# Mutating a nanobody against bacterial phospholipase D

The target was bacterial phospholipase D: MTGFALLLVSFAGPVLSADFHPGKTTLLINREYGATLLAGLREARSSIIVSCYLFKISKFPGNMPHRIADELIRARQRGVAVTVIFEQSRDESDFLNRENRASASLLTPSGIKVRFDSLRKTSHAKVVVIDDRLVFLGSHNLTHSALSRNNEISVRIDSPEMARQIKTYLGTL

The starting nanobody, numbered sequentially rather than by an antibody scheme: QLQLVESGGGLVQAGGSMRLSCAASRNIIDDDVGWHRQAPGKQRELVAKIFDDGTYYADSVKGRFTISRDNTKNTVYLQMNSLKVEDTAVYYCAAYDHSSLELYWGQGTQVTVSS

The two are predicted to dock like this:
């Protein structure tokens, strides 16, 4: 009597660590980032995700992080889903924690959802995703110095595929 | 993860009223929850959304539709009054989970408005 052997089909496709995503890109040098980000936030219709290392909001006239916070609040008021993911340090007295928690307390009364990432790994991501398609990524912290005075470089990417991959990653933090 | 089940759809005459329900498998108090609709041959469009203590309505439904939430039942409602033939569509409940950054969809419920 011949037995039937069930052949188990194993999938052995390649593990892709990075994909090439078509999209329009705009280089954002120094002060170009802040102006371009503000415009993107004003035009947001469905969702905004901010992943930041340092977001330092001040009340001084012309403070660029404050202008960004105002646009996040306005977007939330018109029904845009707004989420801000902050980095944090294990050291409760760390400057990073003090500044990010102060900024979070300014955002949450307006219904902006705030999350502090896992203490298991440091995140240095500086990313904004708007409407699951527009991505801002680069060196700019959300500080007045980074947005107004420092030498910084970032890119704006119009790519739904890139936005989705970044969003999936940010959801793990 | 999050499951959404719509109910309450059906056939109604123009000028009539109907209430849709969206029951969630977990507490949705922190989620942005909305109703979208898709008419035959058209793209899906946002109709109404409730988020914290704010609401949004598309211009085509303002004054006729009301979105509301009962957090004790994990349920969101869409009260539709003064229905028009143009409101005929499949209505989908959607919830945005700020923790996972994902949008979850129900299976939809048909609303048919006859003249």
């Amino acid at each position: 009597m011949t037995g039937f052997a069930l052949l188990l089909v194993s999938f052995a496709g390649p593990v892709l660590s990075a994909d090439f995503h078509p999209g329009k890109t705009t280089l954002l040098i120094n002060r170009e980032y802040g102006a371009t980000l503000l415009a993107g936030l004003r035009e947001a219709r469905s969702s905004i995700i901010v992943s930041c290392y340092l977001f330092k909001i001040s009340k001084f006239p012309g403070n660029m992080p404050h202008r960004i916070a105002d646009e996040l609040i306005r977007a939330r008021q018109r029904g845009v889903a707004v989420t801000v993911i902050f980095e944090q340090s294990r050291d409760e007295s760390d400057f990073l924690n003090r500044e990010n928690r102060a900024s979070a307390s300014l955002l949450t009364p307006s219904g902006i959802k705030v999350r502090f990432d896992s203490l298991r790994k440091t995140s240095h991501a500086k990313v904004v995703v708007i409407d699951d398609r527009l991505v801002f990524l680069g060196s700019h912290n959300l500080t007045h110095s980074a947005l107004s005075r420092n030498n910084e470089i970032s890119v704006r990417i119009d790519s739904p595929e890139m936005a989705r991959q970044i969003k999936t990653y940010l959801g793990t933090l | 993860q999050l499951q959404l089940v719509e109910s309450g759809g059906g056939l109604v005459q123009a000028g009539g009223s109907m209430r849709l329900s969206c029951a969630a498998s977990r507490n949705i108090i922190d989620d942005d929850v909305g109703w979208h609709r898709q008419a035959p041959g058209k793209q899906r469009e946002l109709v109404a959304k409730i988020f914290d203590d704010g609401t949004y309505y598309a211009d085509s439904v303002k004054g006729r539709f009301t979105i509301s939430r009962d957090n004790t039942k994990n349920t969101v409602y869409l009260q539709m009054n003064s229905l028009k033939v143009e409101d005929t569509a499949v209505y989908y409940c959607a919830a945005y989970d700020h923790s996972s950054l994902e949008l979850y969809w129900g299976q939809g419920t048909q609303v048919t408005v006859s003249s």

All structures, and all judgments of whether a mutation helped, hurt or preserved binding, were computed rather than measured.

## 1. Y96L and E102Q

With Y96L and E102Q, both in CDR3, the nanobody was predicted to bind far worse, so the starting design remained the incumbent, the best design so far. Binder Tyr96 had rested against target Ala81, while binder Glu102 only grazed target Lys167. The variant could not be placed reliably on the target, leaving no new contacts to compare and no way to divide the blame.

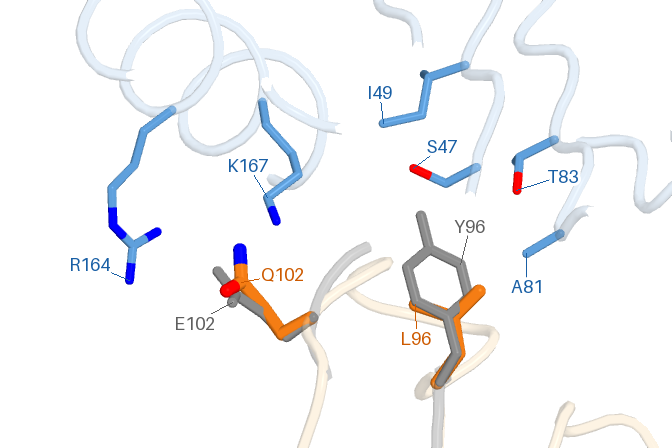
Y96L and E102Q laid onto the incumbent's pose, with old side chains in gray, new ones in orange and target residues, including Ala81 and Lys167, in blue. Each close-up shows one of several predicted models, with close polar atoms joined by dashes; the discussion ignores those that don't recur across predictions.

## 2. S99V and E102Y

The pair S99V and E102Y ranked about level with the incumbent and was not kept. In CDR3, Val99 made the same hydrogen bond to target Arg115 as Ser99 had. That bond used the binder's backbone, which probably explains why the serine hydroxyl was dispensable. Binder Tyr102 had no lasting contact, but the glutamate it replaced had hardly reached target Lys167.

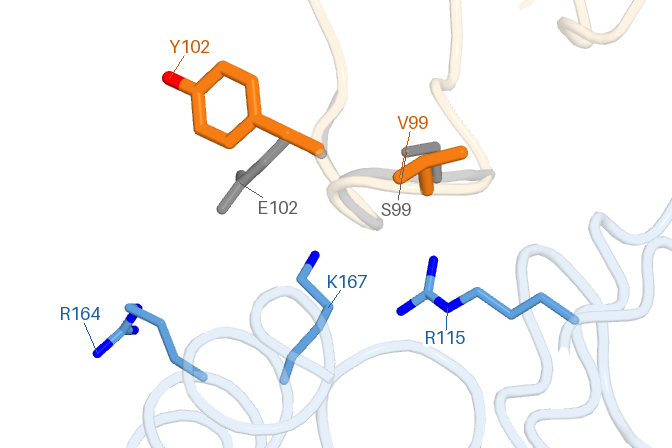
S99V and E102Y with target Arg115, Arg164 and Lys167.

## 3. F51Q and S99Y

Together, F51Q and S99Y were predicted to weaken binding, and both were dropped. In CDR2, Gln51 lay against target Arg76 and Gly79, as Phe51 had. Binder Tyr99 kept the backbone bond to target Arg115 and added packing against it. These contacts do not explain the decline. An aromatic ring may cover an arginine better than a flexible amide does, but F51Q was not tested alone.

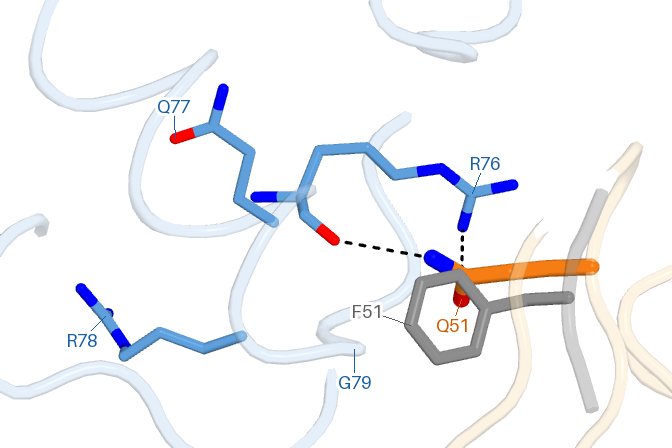
F51Q beside the target stretch from Arg76 to Gly79.

## 4. Y96H

The single mutation Y96H ranked far lower and was discarded. Where binder Tyr96 had leaned on target Ala81, histidine left the nanobody without a trustworthy modelled position. An aromatic ring as such was evidently not enough. The smaller, more polar imidazole may have been unable to cover this nonpolar spot on a target strand.

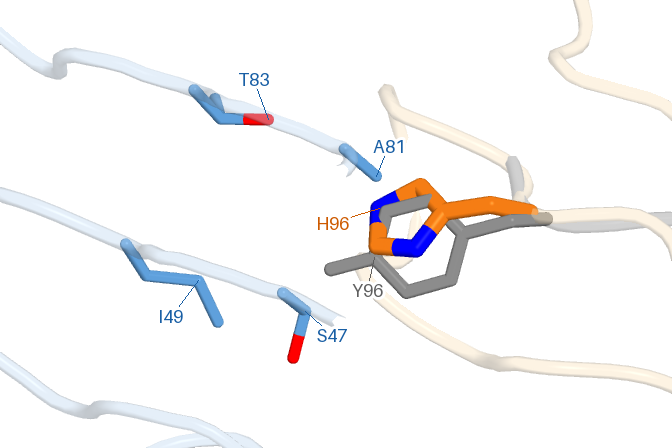
Y96H among target Ser47, Ile49, Ala81 and Thr83.

## 5. K49F and E102Y

The variant carrying K49F and E102Y was expected to be a far weaker binder, and the incumbent stood. Lys49 in CDR2 had donated a hydrogen bond to the backbone of target Gly79, and binder Glu102 had brushed target Lys167. No dependable complex emerged after the change. Phenylalanine's side chain cannot donate that bond, and E102Y had been tolerated in variant 2, although neither observation isolates the cause.

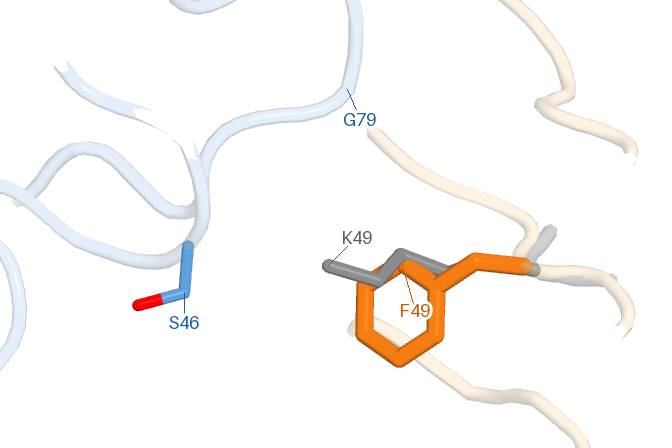
K49F laid onto the incumbent's pose, near target Ser46 and Gly79.

## 6. D30E and E102D

Making D30E and E102D left predicted binding essentially unchanged, and neither was retained. In CDR1, the longer Glu30 formed a salt bridge with target Lys113, which Asp30 had only skimmed. Binder Asp102 stayed in marginal contact with target Lys167. A new salt bridge need not bring a gain, perhaps because exposed charges already interact well with water.

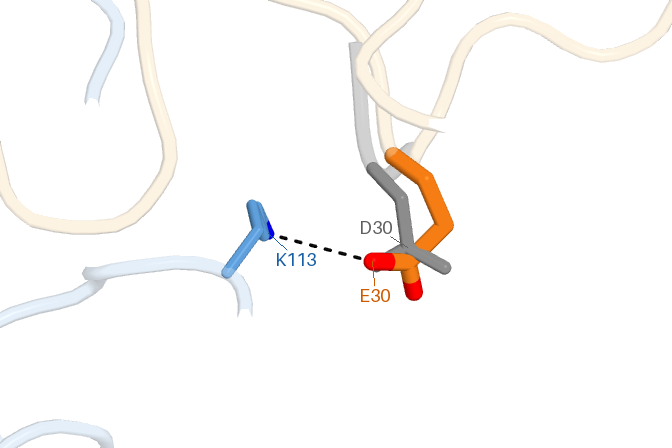
D30E next to target Lys113.

## 7. S99I and L103R

The combination of S99I and L103R was predicted to strengthen binding and became the incumbent. In CDR3, Leu103 had lacked a stable partner, whereas Arg103 hydrogen-bonded to both the backbone and the side chain of Ser46 in a target loop. Binder Ile99 preserved the backbone bond to target Arg115. Elsewhere, binder His98 gained its own backbone bond to that arginine, and binder Asp52 lost a salt bridge with target Arg76.

The reach and hydrogen-bond donors of Arg103 offer a plausible explanation, but the gain belongs to the pair of mutations.

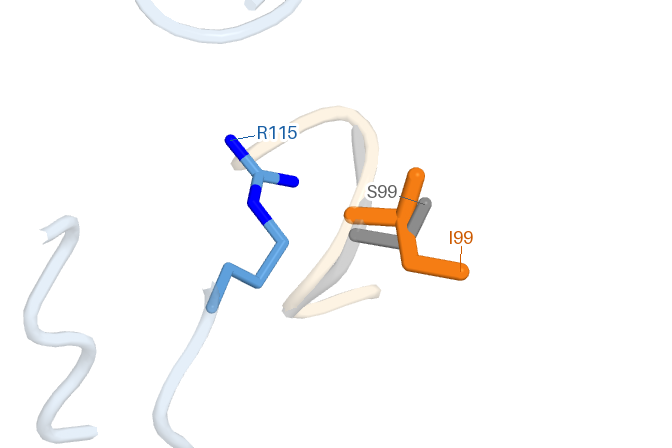
S99I alongside target Arg115.

## 8. S100V

Adding S100V made no appreciable difference to the ranking, so the serine stayed. Both Ser100 and Val100 in CDR3 made only glancing contact with Gly171 in a target helix. With so little interaction, exchanging a small polar side chain for a nonpolar one presumably mattered little.

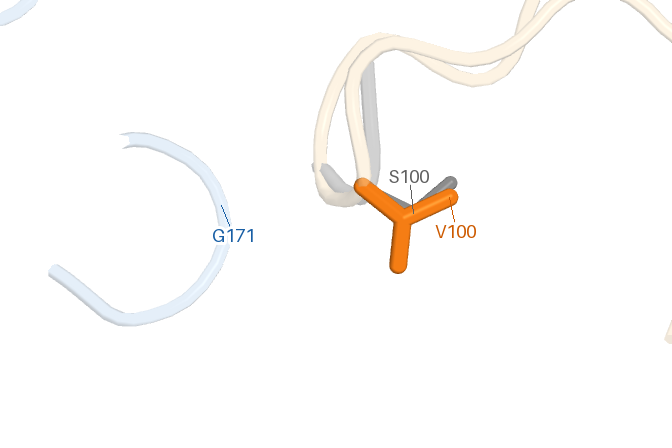
S100V near target Gly171.

## 9. D52P and I99D

A variant with D52P and I99D was predicted to bind worse and was set aside. Asp52 in CDR2 had formed a salt bridge with target Lys113, but Pro52 scarcely reached that lysine or target Arg76. Binder Asp99 kept the backbone bond to target Arg115 without forming a salt bridge, and binder Asp53 settled against target Gly111. The lost charge pair or proline's rigid backbone could have been costly, though I99D may also have contributed.

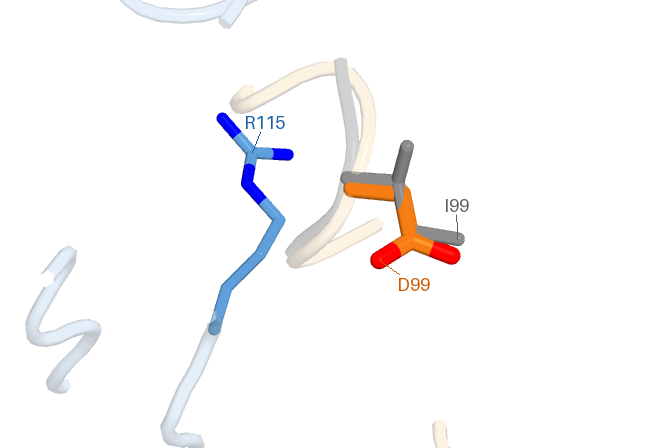
I99D beside target Arg115.

## 10. D53G

On its own, D53G ranked higher and was carried forward. In the incumbent, Asp53 of CDR2 had made no persistent contact, and Gly53 only lightly touched target Ser110 and Gly111. So faint an interaction hardly explains the gain. Glycine may have eased the turn in the binder's loop, or removed an unpartnered charge from the edge of the interface.

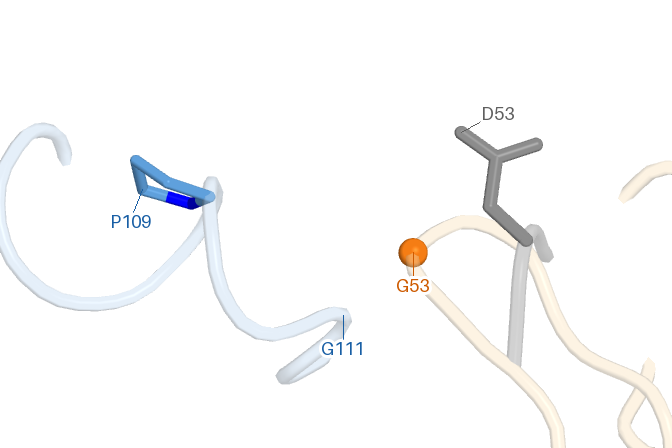
D53G with target Pro109 and Gly111.

## 11. H98M

The mutation H98M was predicted to weaken binding greatly and was rejected. His98 in CDR3 had nestled against target Ala81 and Lys113, hydrogen-bonded to target Thr83, and bonded through its backbone to target Arg115. Met98 kept the packing and reached target Arg76, but bonded to Thr83 through its backbone instead and lost the Arg115 bond.

Other contacts that the incumbent had by then also vanished: binder Tyr96 against target Ser47, and the salt bridge from binder Glu102 to target Lys167. This suggests that the compact, polar ring helped position much of CDR3.

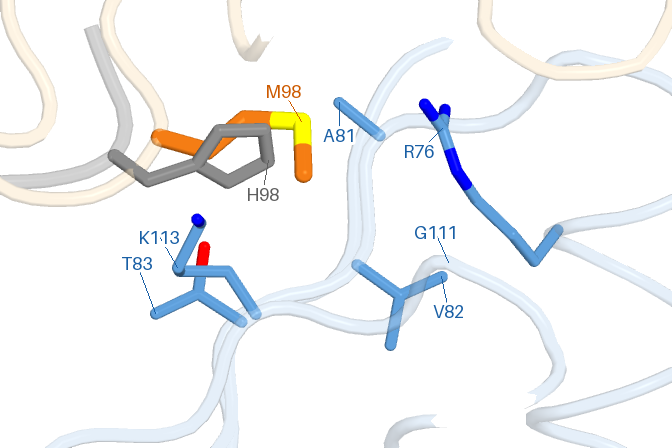
H98M amid target residues including Arg76, Ala81, Thr83 and Lys113.

## 12. D30G and K49Q

With D30G and K49Q, the nanobody was expected to be a stronger binder, and it took over as incumbent. Binder Lys49 had held a positive charge close to target Arg76. Neutral Gln49 hydrogen-bonded to that arginine and kept the bond to the backbone of target Gly79. Binder Asp30, by now in a salt bridge with target Lys113, gave way to a glycine that bonded to the lysine through its backbone.

New packing also appeared between framework Leu46 and target Gly79, and between binder Asp52 and target Lys113. Relief of charge repulsion is a reasonable inference, although the two mutations were never separated.

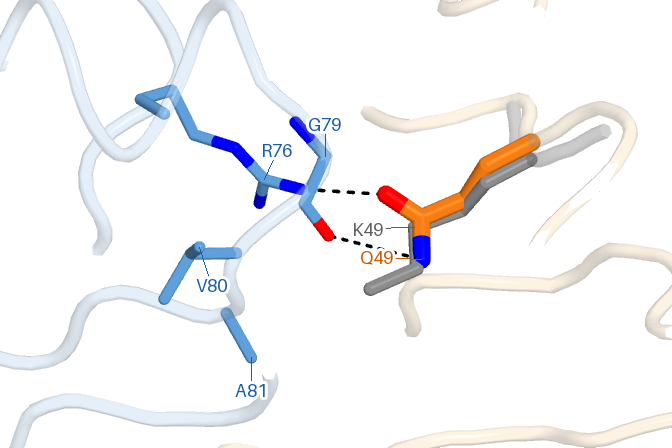
K49Q facing target Arg76, Gly79, Val80 and Ala81.

## 13. F51D

The F51D variant ranked lower and was not adopted. Binder Phe51 had been lying against target Arg76 and Gly111. Asp51 formed a salt bridge with the arginine instead, while binder Gln49 lost its hydrogen bond to it. The charge pair apparently did not repay the loss of that bond and of the ring's broad surface.

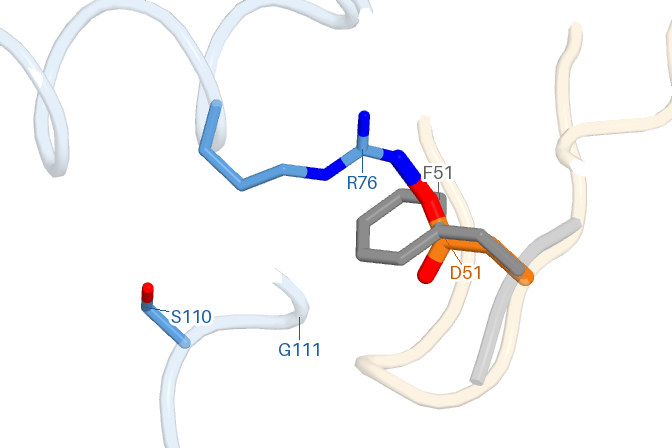
F51D close to target Arg76, Ser110 and Gly111.

## 14. Y56W

With Y56W, the nanobody was predicted to bind worse, so the tyrosine remained. Like Tyr56 in CDR2, Trp56 sat against target Arg78 and Gly79, and it added a hydrogen bond to the backbone of that arginine. The contacts do not account for the result, though the bulkier ring may have fitted less comfortably.

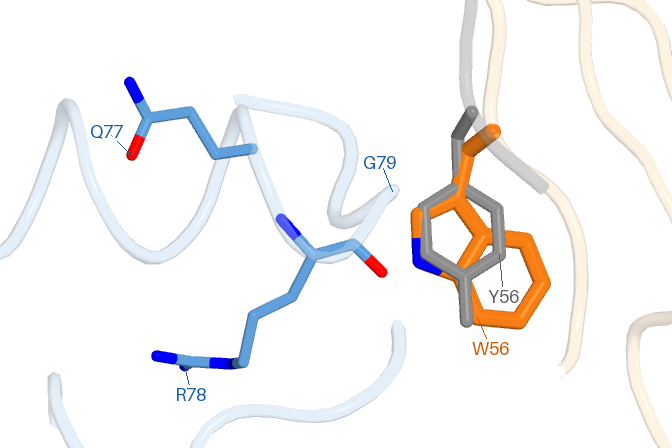
Y56W with target Gln77, Arg78 and Gly79.

## 15. F51H and R103T

Combining F51H and R103T gave a variant that ranked far lower, leaving the incumbent in place. Binder His51 retained the packing with target Arg76 but not with Gly111, and the short Thr103 lost the bonds that binder Arg103 had made to target Ser46. Binder Gln49 also stopped bonding to target Arg76, and binder Asp52 lost its packing with target Lys113. Loosening CDR2 and CDR3 at once may explain the size of the drop.

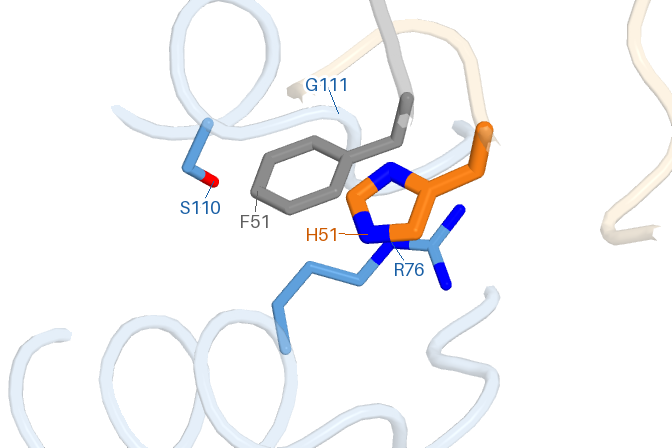
F51H near target Arg76, Ser110 and Gly111.

## 16. H98F

The H98F variant was expected to be a weaker binder and was passed over. Binder Phe98 preserved histidine's packing with target Ala81 and Lys113 and the backbone bond to Arg115, but not the hydrogen bond to Thr83. In CDR2, Gln49 lost its bond to target Arg76, while Phe51 and Asp52 lost packing with target Gly111 and Lys113, respectively. Taken with H98M, this suggests that the site favored both a flat ring and a side-chain hydrogen bond.

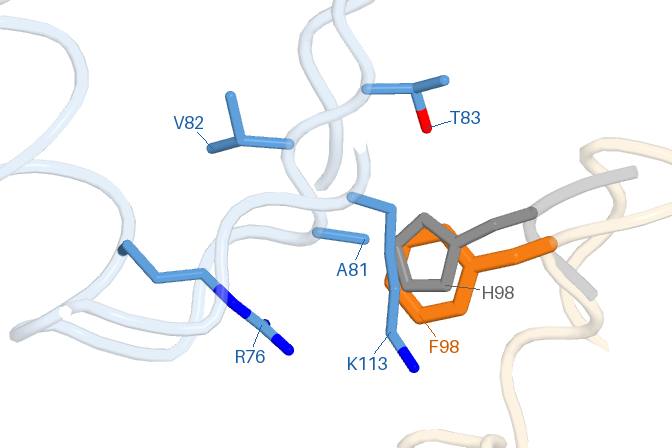
H98F among target Arg76, Ala81, Val82, Thr83 and Lys113.

## 17. Y96L

Tested alone, Y96L was predicted to weaken binding sharply and was not kept. Binder Tyr96 had covered target Ser47 and Ala81, and with leucine no reliable binding arrangement was found. The mutation was therefore damaging without E102Q, its companion in variant 1, at least in this background. Since histidine also fared badly, tyrosine's size and shape probably mattered more than nonpolar or aromatic character alone.

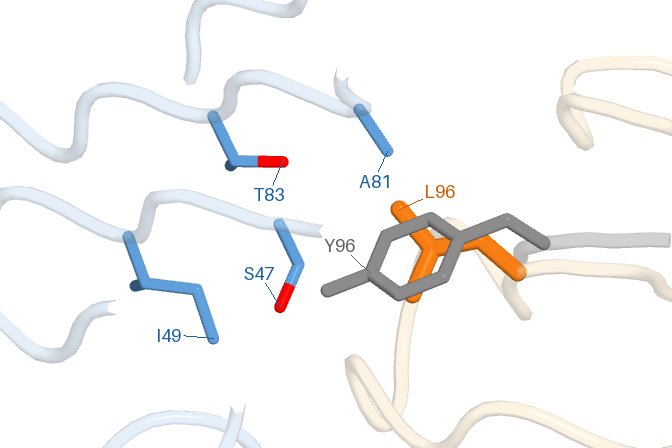
Y96L with target Ser47, Ile49, Ala81 and Thr83.

## The best design and what the target wants

Variant 12 was the best overall. It carried D30G, K49Q, D53G, S99I and L103R, ranked far higher than the start and had a confidently predicted interface.

Its sequence: QLQLVESGGGLVQAGGSMRLSCAASRNIIGDDVGWHRQAPGKQRELVAQIFDGGTYYADSVKGRFTISRDNTKNTVYLQMNSLKVEDTAVYYCAAYDHISLERYWGQGTQVTVSS

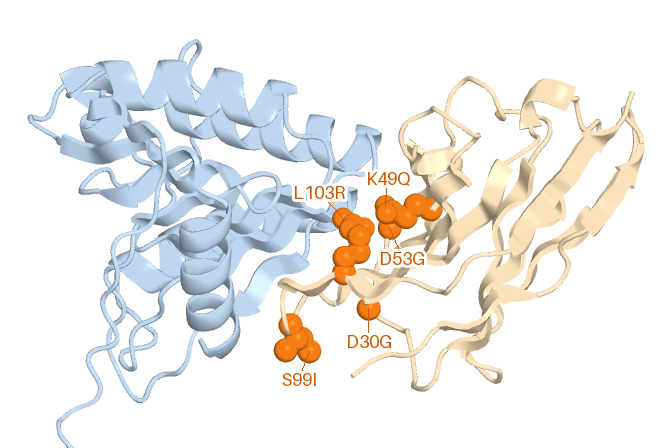
The whole final complex, with the target in pale blue, the binder in pale orange and side chains that differ from the start as orange spheres.

In CDR3, the predictions favored tyrosine at 96, over target Ser47 and Ala81, and histidine at 98, hydrogen-bonded to target Thr83. The best design also had a long hydrogen-bond donor at 103, reaching target Ser46. Binder Leu101 lay against target Ile49, Thr83, Lys167 and Leu170 and looked like a nonpolar anchor, though it was never varied. Binder position 99 kept its backbone bond with every side chain tried, and positions 100 and 102 tolerated some changes.

In CDR2, the predictions favored phenylalanine at 51 against target Arg76, glycine at 53, and tyrosine over tryptophan at 56. Less directly, paired mutations supported a neutral hydrogen-bonding side chain at 49 and an acid at 52 facing target Lys113.

The changes to avoid, by these predictions, were shrinking binder Tyr96, making His98 nonpolar and trading the Phe51 ring for a polar or charged group. Although this target surface was rich in arginine and lysine, adding acids brought no predicted gain, and an extra salt bridge or hydrogen bond did not by itself signal a better design.